# A nanobody against a DUF6673 domain-containing protein

The target, a DUF6673 domain-containing protein from Eubacteriales: MSLFKFGNLEAEIDFTDVLFLENLEDAKQAMKEEAARVPKTGKTADIIRAQCQCYFNFFDRVIGEGAHEEMFQGKISLNACLDAADELLKFENDEATKLNGRYSEYTIQQHGNRQQRRNYNKQHGKKQNKGNVTYYRNGNR

The starting nanobody, numbered sequentially rather than by an antibody scheme: QVQLVESGGGLVQAGGSLRLSCAASGSLGGFLVRGWYRQAPGKQRELVAAIDFFEMTNYADSVKGRFTLSRDNAKNTVYLQMNSLKPEDTAVYYCNVGSSGDYWGQGTQVTVSS

Every structure and outcome described here was computed, not measured.

## The three CDR loops

The first step combined L28F in CDR1, F54Y in CDR2, and V97S and S99N in CDR3, and it ranked far worse than its parent, the starting design. Binder Leu28 had lain among the target's Phe15, Leu24, Leu88 and Leu89, while Phe54 filled a second site formed by Ala35, Val38, Gln51, Cys54 and Tyr55. Val97 had touched target Leu89, and Ser99 had hydrogen-bonded to Asp86. The variant could not be placed reliably, so no single swap could be blamed.

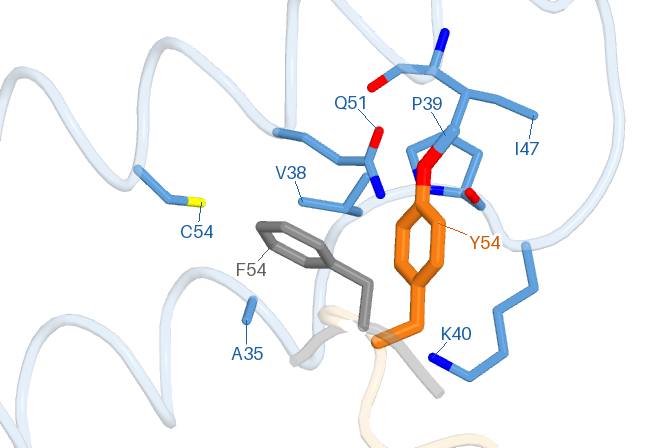
F54Y near target Ala35, Val38, Gln51 and Cys54, with the old side chain gray, the new one orange and target residues blue. Only one of the repeated predictions is pictured each time, with dashes for its possible hydrogen bonds; the text goes by what most predictions agree on, which may be fewer bonds.

L28G and R34M in CDR1, F53Y in CDR2 and G98S in CDR3 together also ranked far worse, again without a trustworthy pose. Binder Phe53 had rested on the target's Met31, Lys32 and Ala35, whereas Arg34 and Gly98 had only grazed the target. Glycine at 28 removed a well-packed hydrophobic side chain, a plausible cause, though one this step did not isolate.

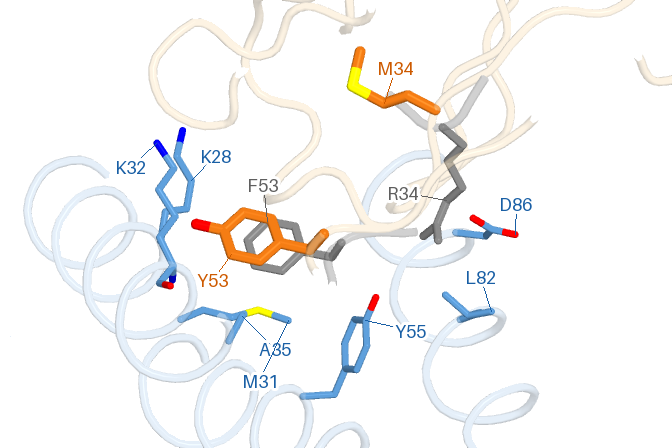
F53Y and R34M, laid onto the parent's pose, near target Met31, Lys32, Ala35, Tyr55 and Asp86.

## CDR1 and its neighbors against the target helices

F31L, alone in CDR1, ranked better and gave a new parent. The binder's Phe31 had contacted target Lys28, Met31, Lys32 and Phe58. Leucine kept the Phe58 contact, and its backbone gained a hydrogen bond to Tyr55. Although binder Leu28 lost target Phe15 and Val97 lost Leu89, the smaller, more flexible side chain may have let the loop settle more comfortably between the helices.

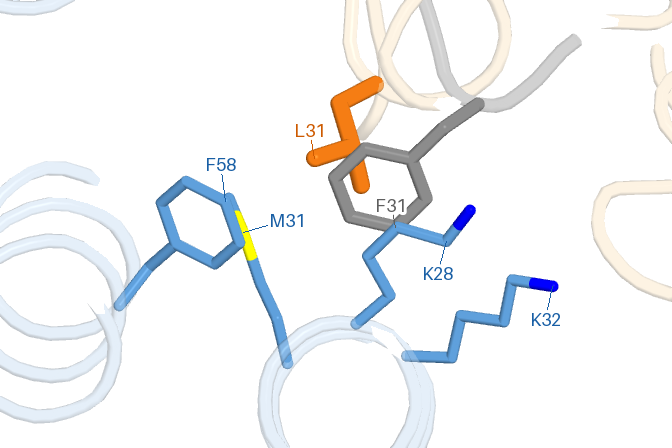
F31L beside target Lys28, Met31, Lys32 and Phe58.

The next step made S27H in CDR1, M56N in CDR2, and G98S and Y103W in CDR3. It ranked better, and all four swaps were carried forward. Histidine kept the backbone hydrogen bond from position 27 to target Lys28 and traded serine's bond to Glu92 for packing against Leu21 and Leu24, a nonpolar surface suited to a flat ring. Trp103 lay on target Leu89 and Asn93 as tyrosine had, minus a hydrogen bond to Asn93, and positions 56 and 98 contributed little directly. Elsewhere, binder Leu28 regained target Phe15, and Ser99 lost its backbone bond to Asp86. The histidine offered an appealing explanation, but the gain belonged to the set.

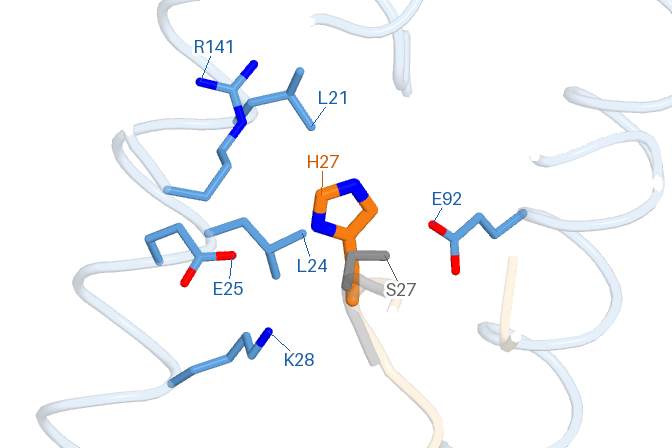
S27H near target Leu21, Leu24, Lys28 and Glu92.

With F53A in CDR2, the design ranked better again and became the parent. Alanine only brushed the target's Met31, Ala35 and Tyr55, giving up the ring's packing on Met31, Lys32 and Ala35. At the binder's N-terminus, however, Gln1 and Val2 gained backbone hydrogen bonds to target Asn93. Removing bulk perhaps let the whole nanobody sit better, a reminder that a side chain in contact is not necessarily helping.

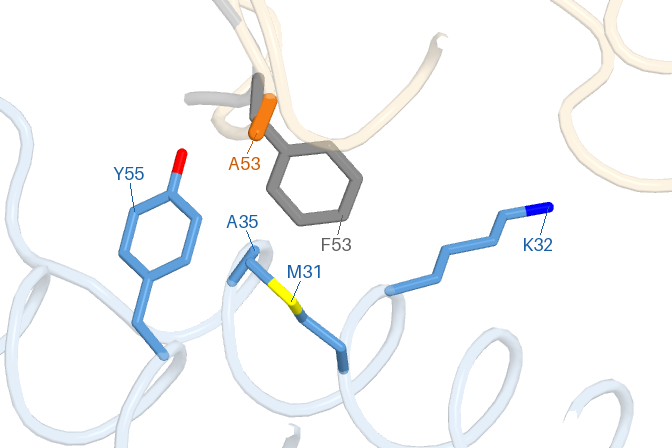
F53A facing target Met31, Lys32, Ala35 and Tyr55.

Three CDR1 swaps, H27S, L28G and L31F, ranked far worse together. In the parent, His27 had covered the target's Leu21, Leu24 and Glu92, Leu28 had reached Phe15, Leu88, Leu89 and Glu92, and Leu31 had met Met31, Tyr55, Phe58 and Ala85. No dependable pose emerged. Stripping two side chains while enlarging a third probably spoiled the loop's fit.

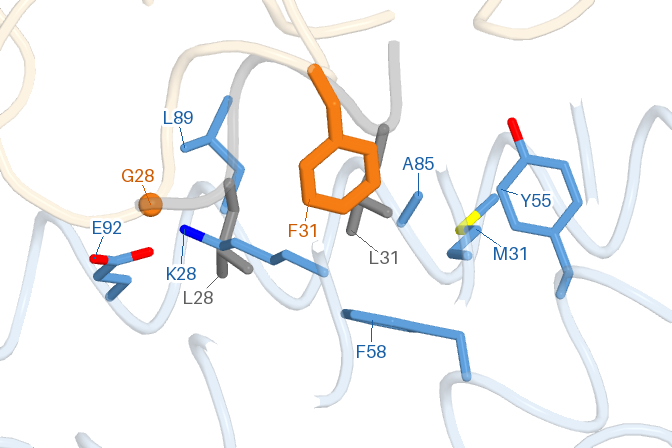
L31F and L28G among target Lys28, Met31, Tyr55, Phe58, Leu89 and Glu92.

V33T, a single CDR1 swap, ranked far worse than the parent. Neither valine nor threonine touched the target consistently, yet the pose moved and binder Ser100 lost hydrogen bonds to target Asp86 and Lys90. Local contacts did not explain this. Threonine has nearly the shape of valine but carries a hydroxyl, so the loop may have needed a nonpolar residue here for support.

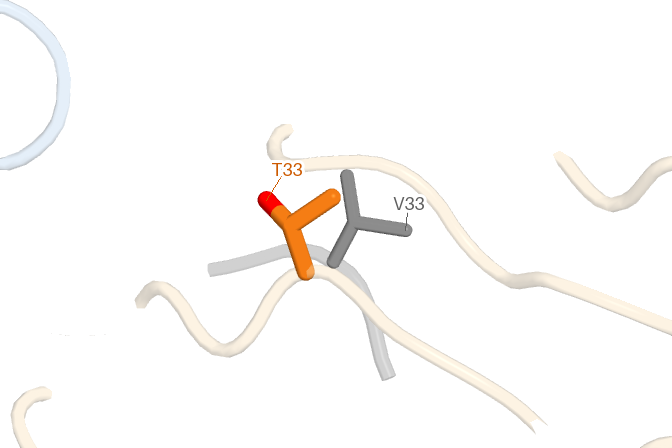
V33T, with the parent laid onto the new pose and no target residue close enough to draw.

## Around the helix bearing Leu82, Asp86 and Leu89

G29F in CDR1 left the ranking about the same and was not kept. The ring packed on target Leu89, which glycine had hardly reached, and binder Val2 picked up Glu92. Meanwhile Val2 lost Leu89, Gln1 lost its bond to Asn93, and Leu31 lost packing on Tyr55. Gains and losses seemed to cancel.

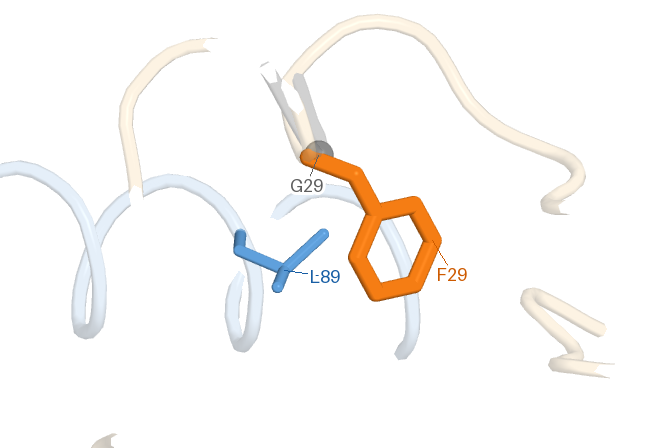
G29F next to target Leu89.

G29F combined with R34M in CDR1 and V97M in CDR3 ranked better, and the trio entered the parent. The longer, flexible Met97 packed on target Leu89, which valine had only skimmed. Neither Phe29 nor Met34 held a steady contact. Binder Val33 now reached target Leu82, His27 reached Phe15, and Gln1 hydrogen-bonded to Thr97 instead of Asn93, while Leu28 lost Glu92 and Leu31 lost Ala85. Since G29F alone had been neutral, one or both methionines probably mattered, possibly in concert with the ring.

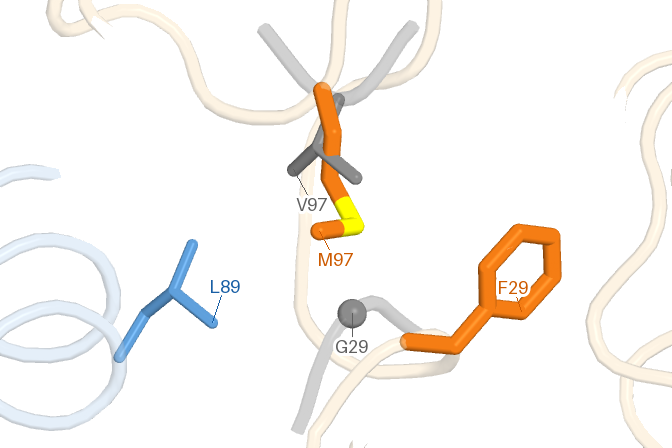
V97M and G29F with target Leu89.

A far worse ranking followed G26Q and L28E in CDR1 with S99G in CDR3. Glu28 made a backbone hydrogen bond to target Lys28 but abandoned leucine's packing on Leu88 and Leu89. Binder Phe29 moved onto the target's Leu24, Lys28 and Leu88, and His27 lost Phe15, Leu24 and its bond to Lys28. Gly99 gave up both of serine's hydrogen bonds to Asp86, and Gln26 lost glycine's faint touch on Glu92. A charge facing a hydrophobic patch and the loss of a polar anchor could each have contributed.

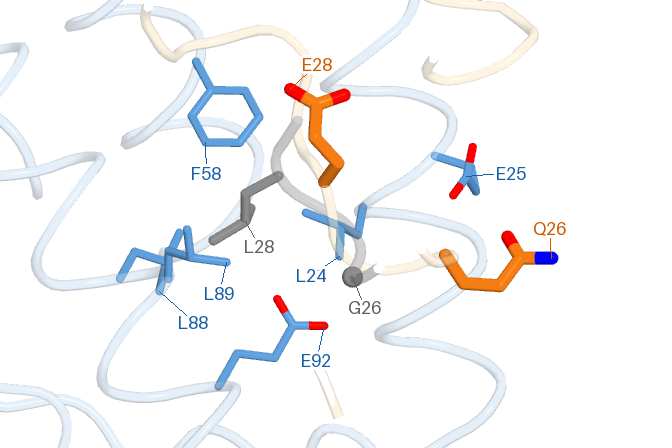
L28E and G26Q near target Leu24, Glu25, Phe58, Leu88, Leu89 and Glu92.

## CDR3 at Asp86

S100W in CDR3 ranked worse. Tryptophan lay against target Asp86 as serine had, but the pose shifted and binder Val33 lost Leu82. A large ring was probably awkward to accommodate beside this charged residue.

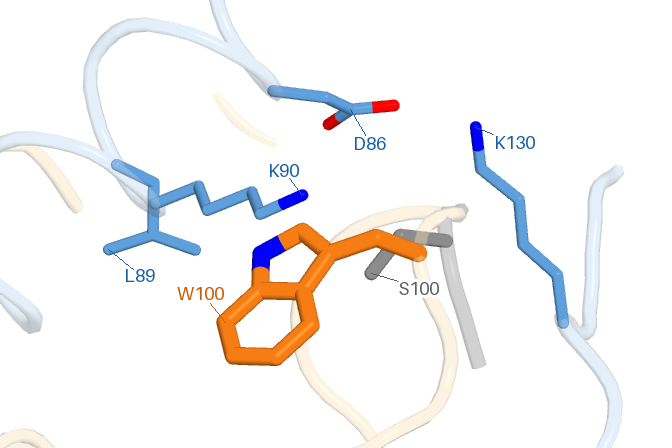
S100W, with the parent laid onto the new pose, near target Asp86, Leu89 and Lys90.

Two positions earlier in the loop, S98F also ranked worse than the parent. Ser98 had by now formed a hydrogen bond to target Asp86, whereas phenylalanine found no lasting contact. Ser99 lost its backbone bond to Asp86, Val33 lost Leu82, and His27 lost Phe15. New bonds from binder Ser100 to Asp86 and Lys90, and packing of Leu31 on Ala85, evidently did not compensate. The carboxylate appeared to suit small hydrogen-bond donors.

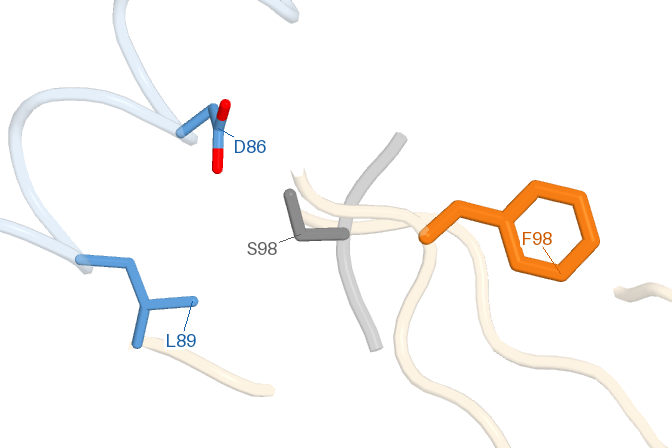
S98F near target Asp86 and Leu89.

## The hydrophobic positions of CDR1 and CDR2

V33I in CDR1 made no real difference to the ranking, so valine stayed. Both residues packed on target Leu82, although binder Ser99 lost its backbone bond to Asp86. Set beside V33T, this suggested that position 33 tolerated an extra carbon much better than a hydroxyl.

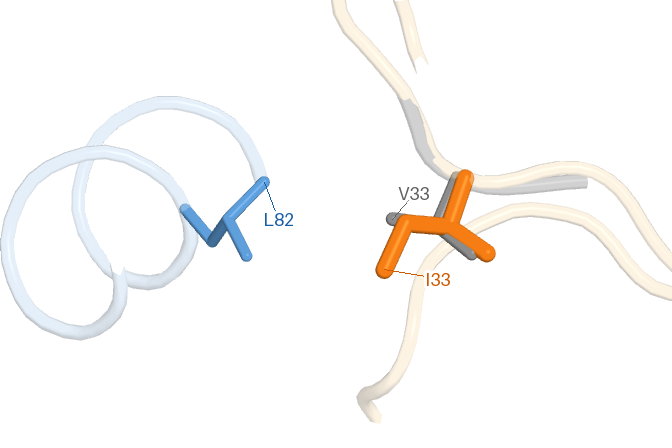
V33I against target Leu82.

L28M and L32I in CDR1, with D52A and F54W in CDR2, ranked far worse. Met28 added target Phe15 and Leu24 to leucine's contacts, Ile32 retained Ala85 and Leu89, and position 52 stayed out of contact. Trp54 kept the target's Ala35, Gln51 and Tyr55 and reached Leu78, but lost Val38, Cys54 and the backbone hydrogen bond to Lys40. Binder Gln1, Val2 and His27 each lost a contact too. Tryptophan may have been too large for the site, though the other swaps could not be cleared.

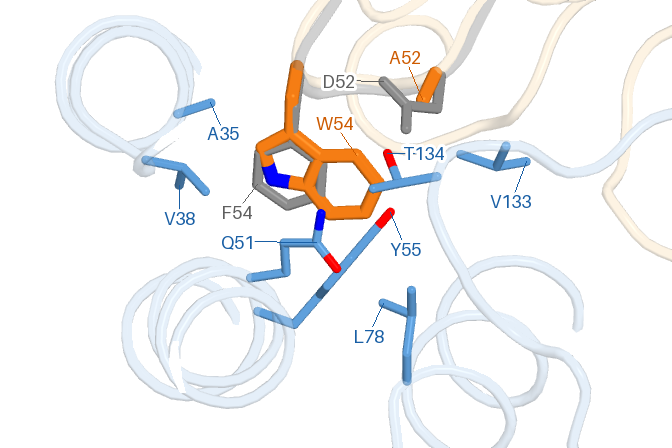
F54W and D52A, with the parent laid onto the new pose, near target Ala35, Val38, Gln51, Tyr55 and Leu78.

Restoring the original CDR1 residue with L31F ranked worse. Phenylalanine kept the target's Met31 and Phe58 and the backbone bond to Tyr55, but no longer packed on Tyr55. Binder Gln1 lost its bond to target Thr97, and Ser100 lost Asp86. Leucine had thus outranked phenylalanine in two backgrounds. Because both could make the backbone bond, side-chain fit was the likelier reason.

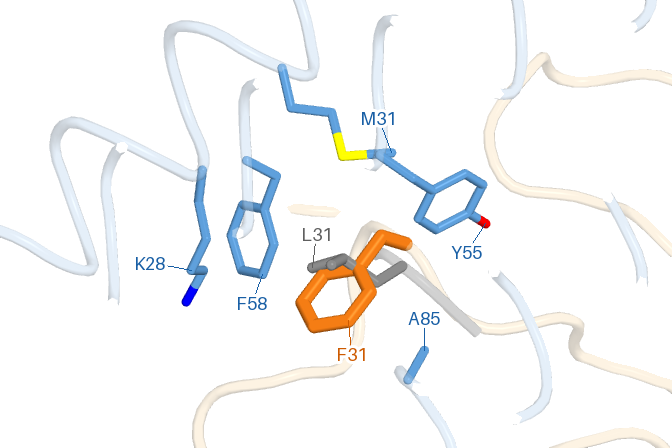
L31F among target Lys28, Met31, Tyr55, Phe58 and Ala85.

## The interface as a whole

The best design carried S27H, G29F, F31L, R34M, F53A, M56N, V97M, G98S and Y103W. It ranked far better than the start, with a confidently predicted interface.

Its sequence was: QVQLVESGGGLVQAGGSLRLSCAASGHLFGLLVMGWYRQAPGKQRELVAAIDAFENTNYADSVKGRFTLSRDNAKNTVYLQMNSLKPEDTAVYYCNMSSSGDWWGQGTQVTVSS

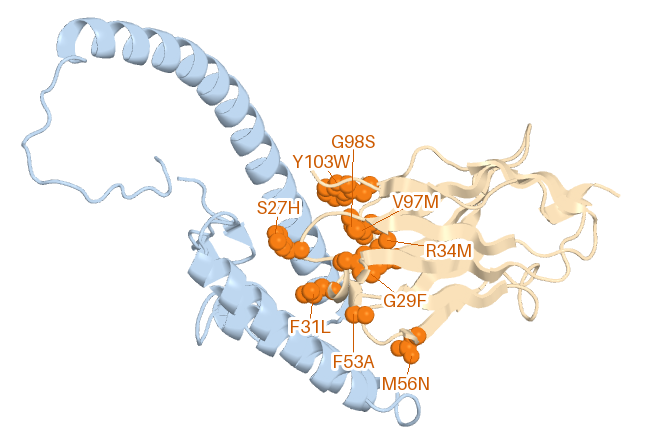
The final complex, with the target pale blue, the binder pale orange and side chains that differ from the start as orange spheres.

The predictions favored a CDR1 that laid moderately sized side chains along the target's helices: His27 over Phe15, Leu21 and Leu24, Leu28 on Leu88 and Leu89, Leu31 against Met31, Tyr55 and Phe58, and Leu32 on Ala85 and Leu89. Binder position 33 suited valine or isoleucine, facing target Leu82. In CDR2, Phe54 occupied the site around target Val38, Cys54 and Tyr55, with a small alanine preferred at 53. Binder Met97, Trp103 and Val2 gathered around target Leu89, while serines 98 to 100 provided small polar partners for Asp86.

The predictions disfavored phenylalanine at binder positions 31 and 53, threonine at 33, and bulky aromatics at 98 or 100. Every variant that replaced Leu28 or Phe54 ranked far worse, so both looked worth preserving, although neither was ever changed alone.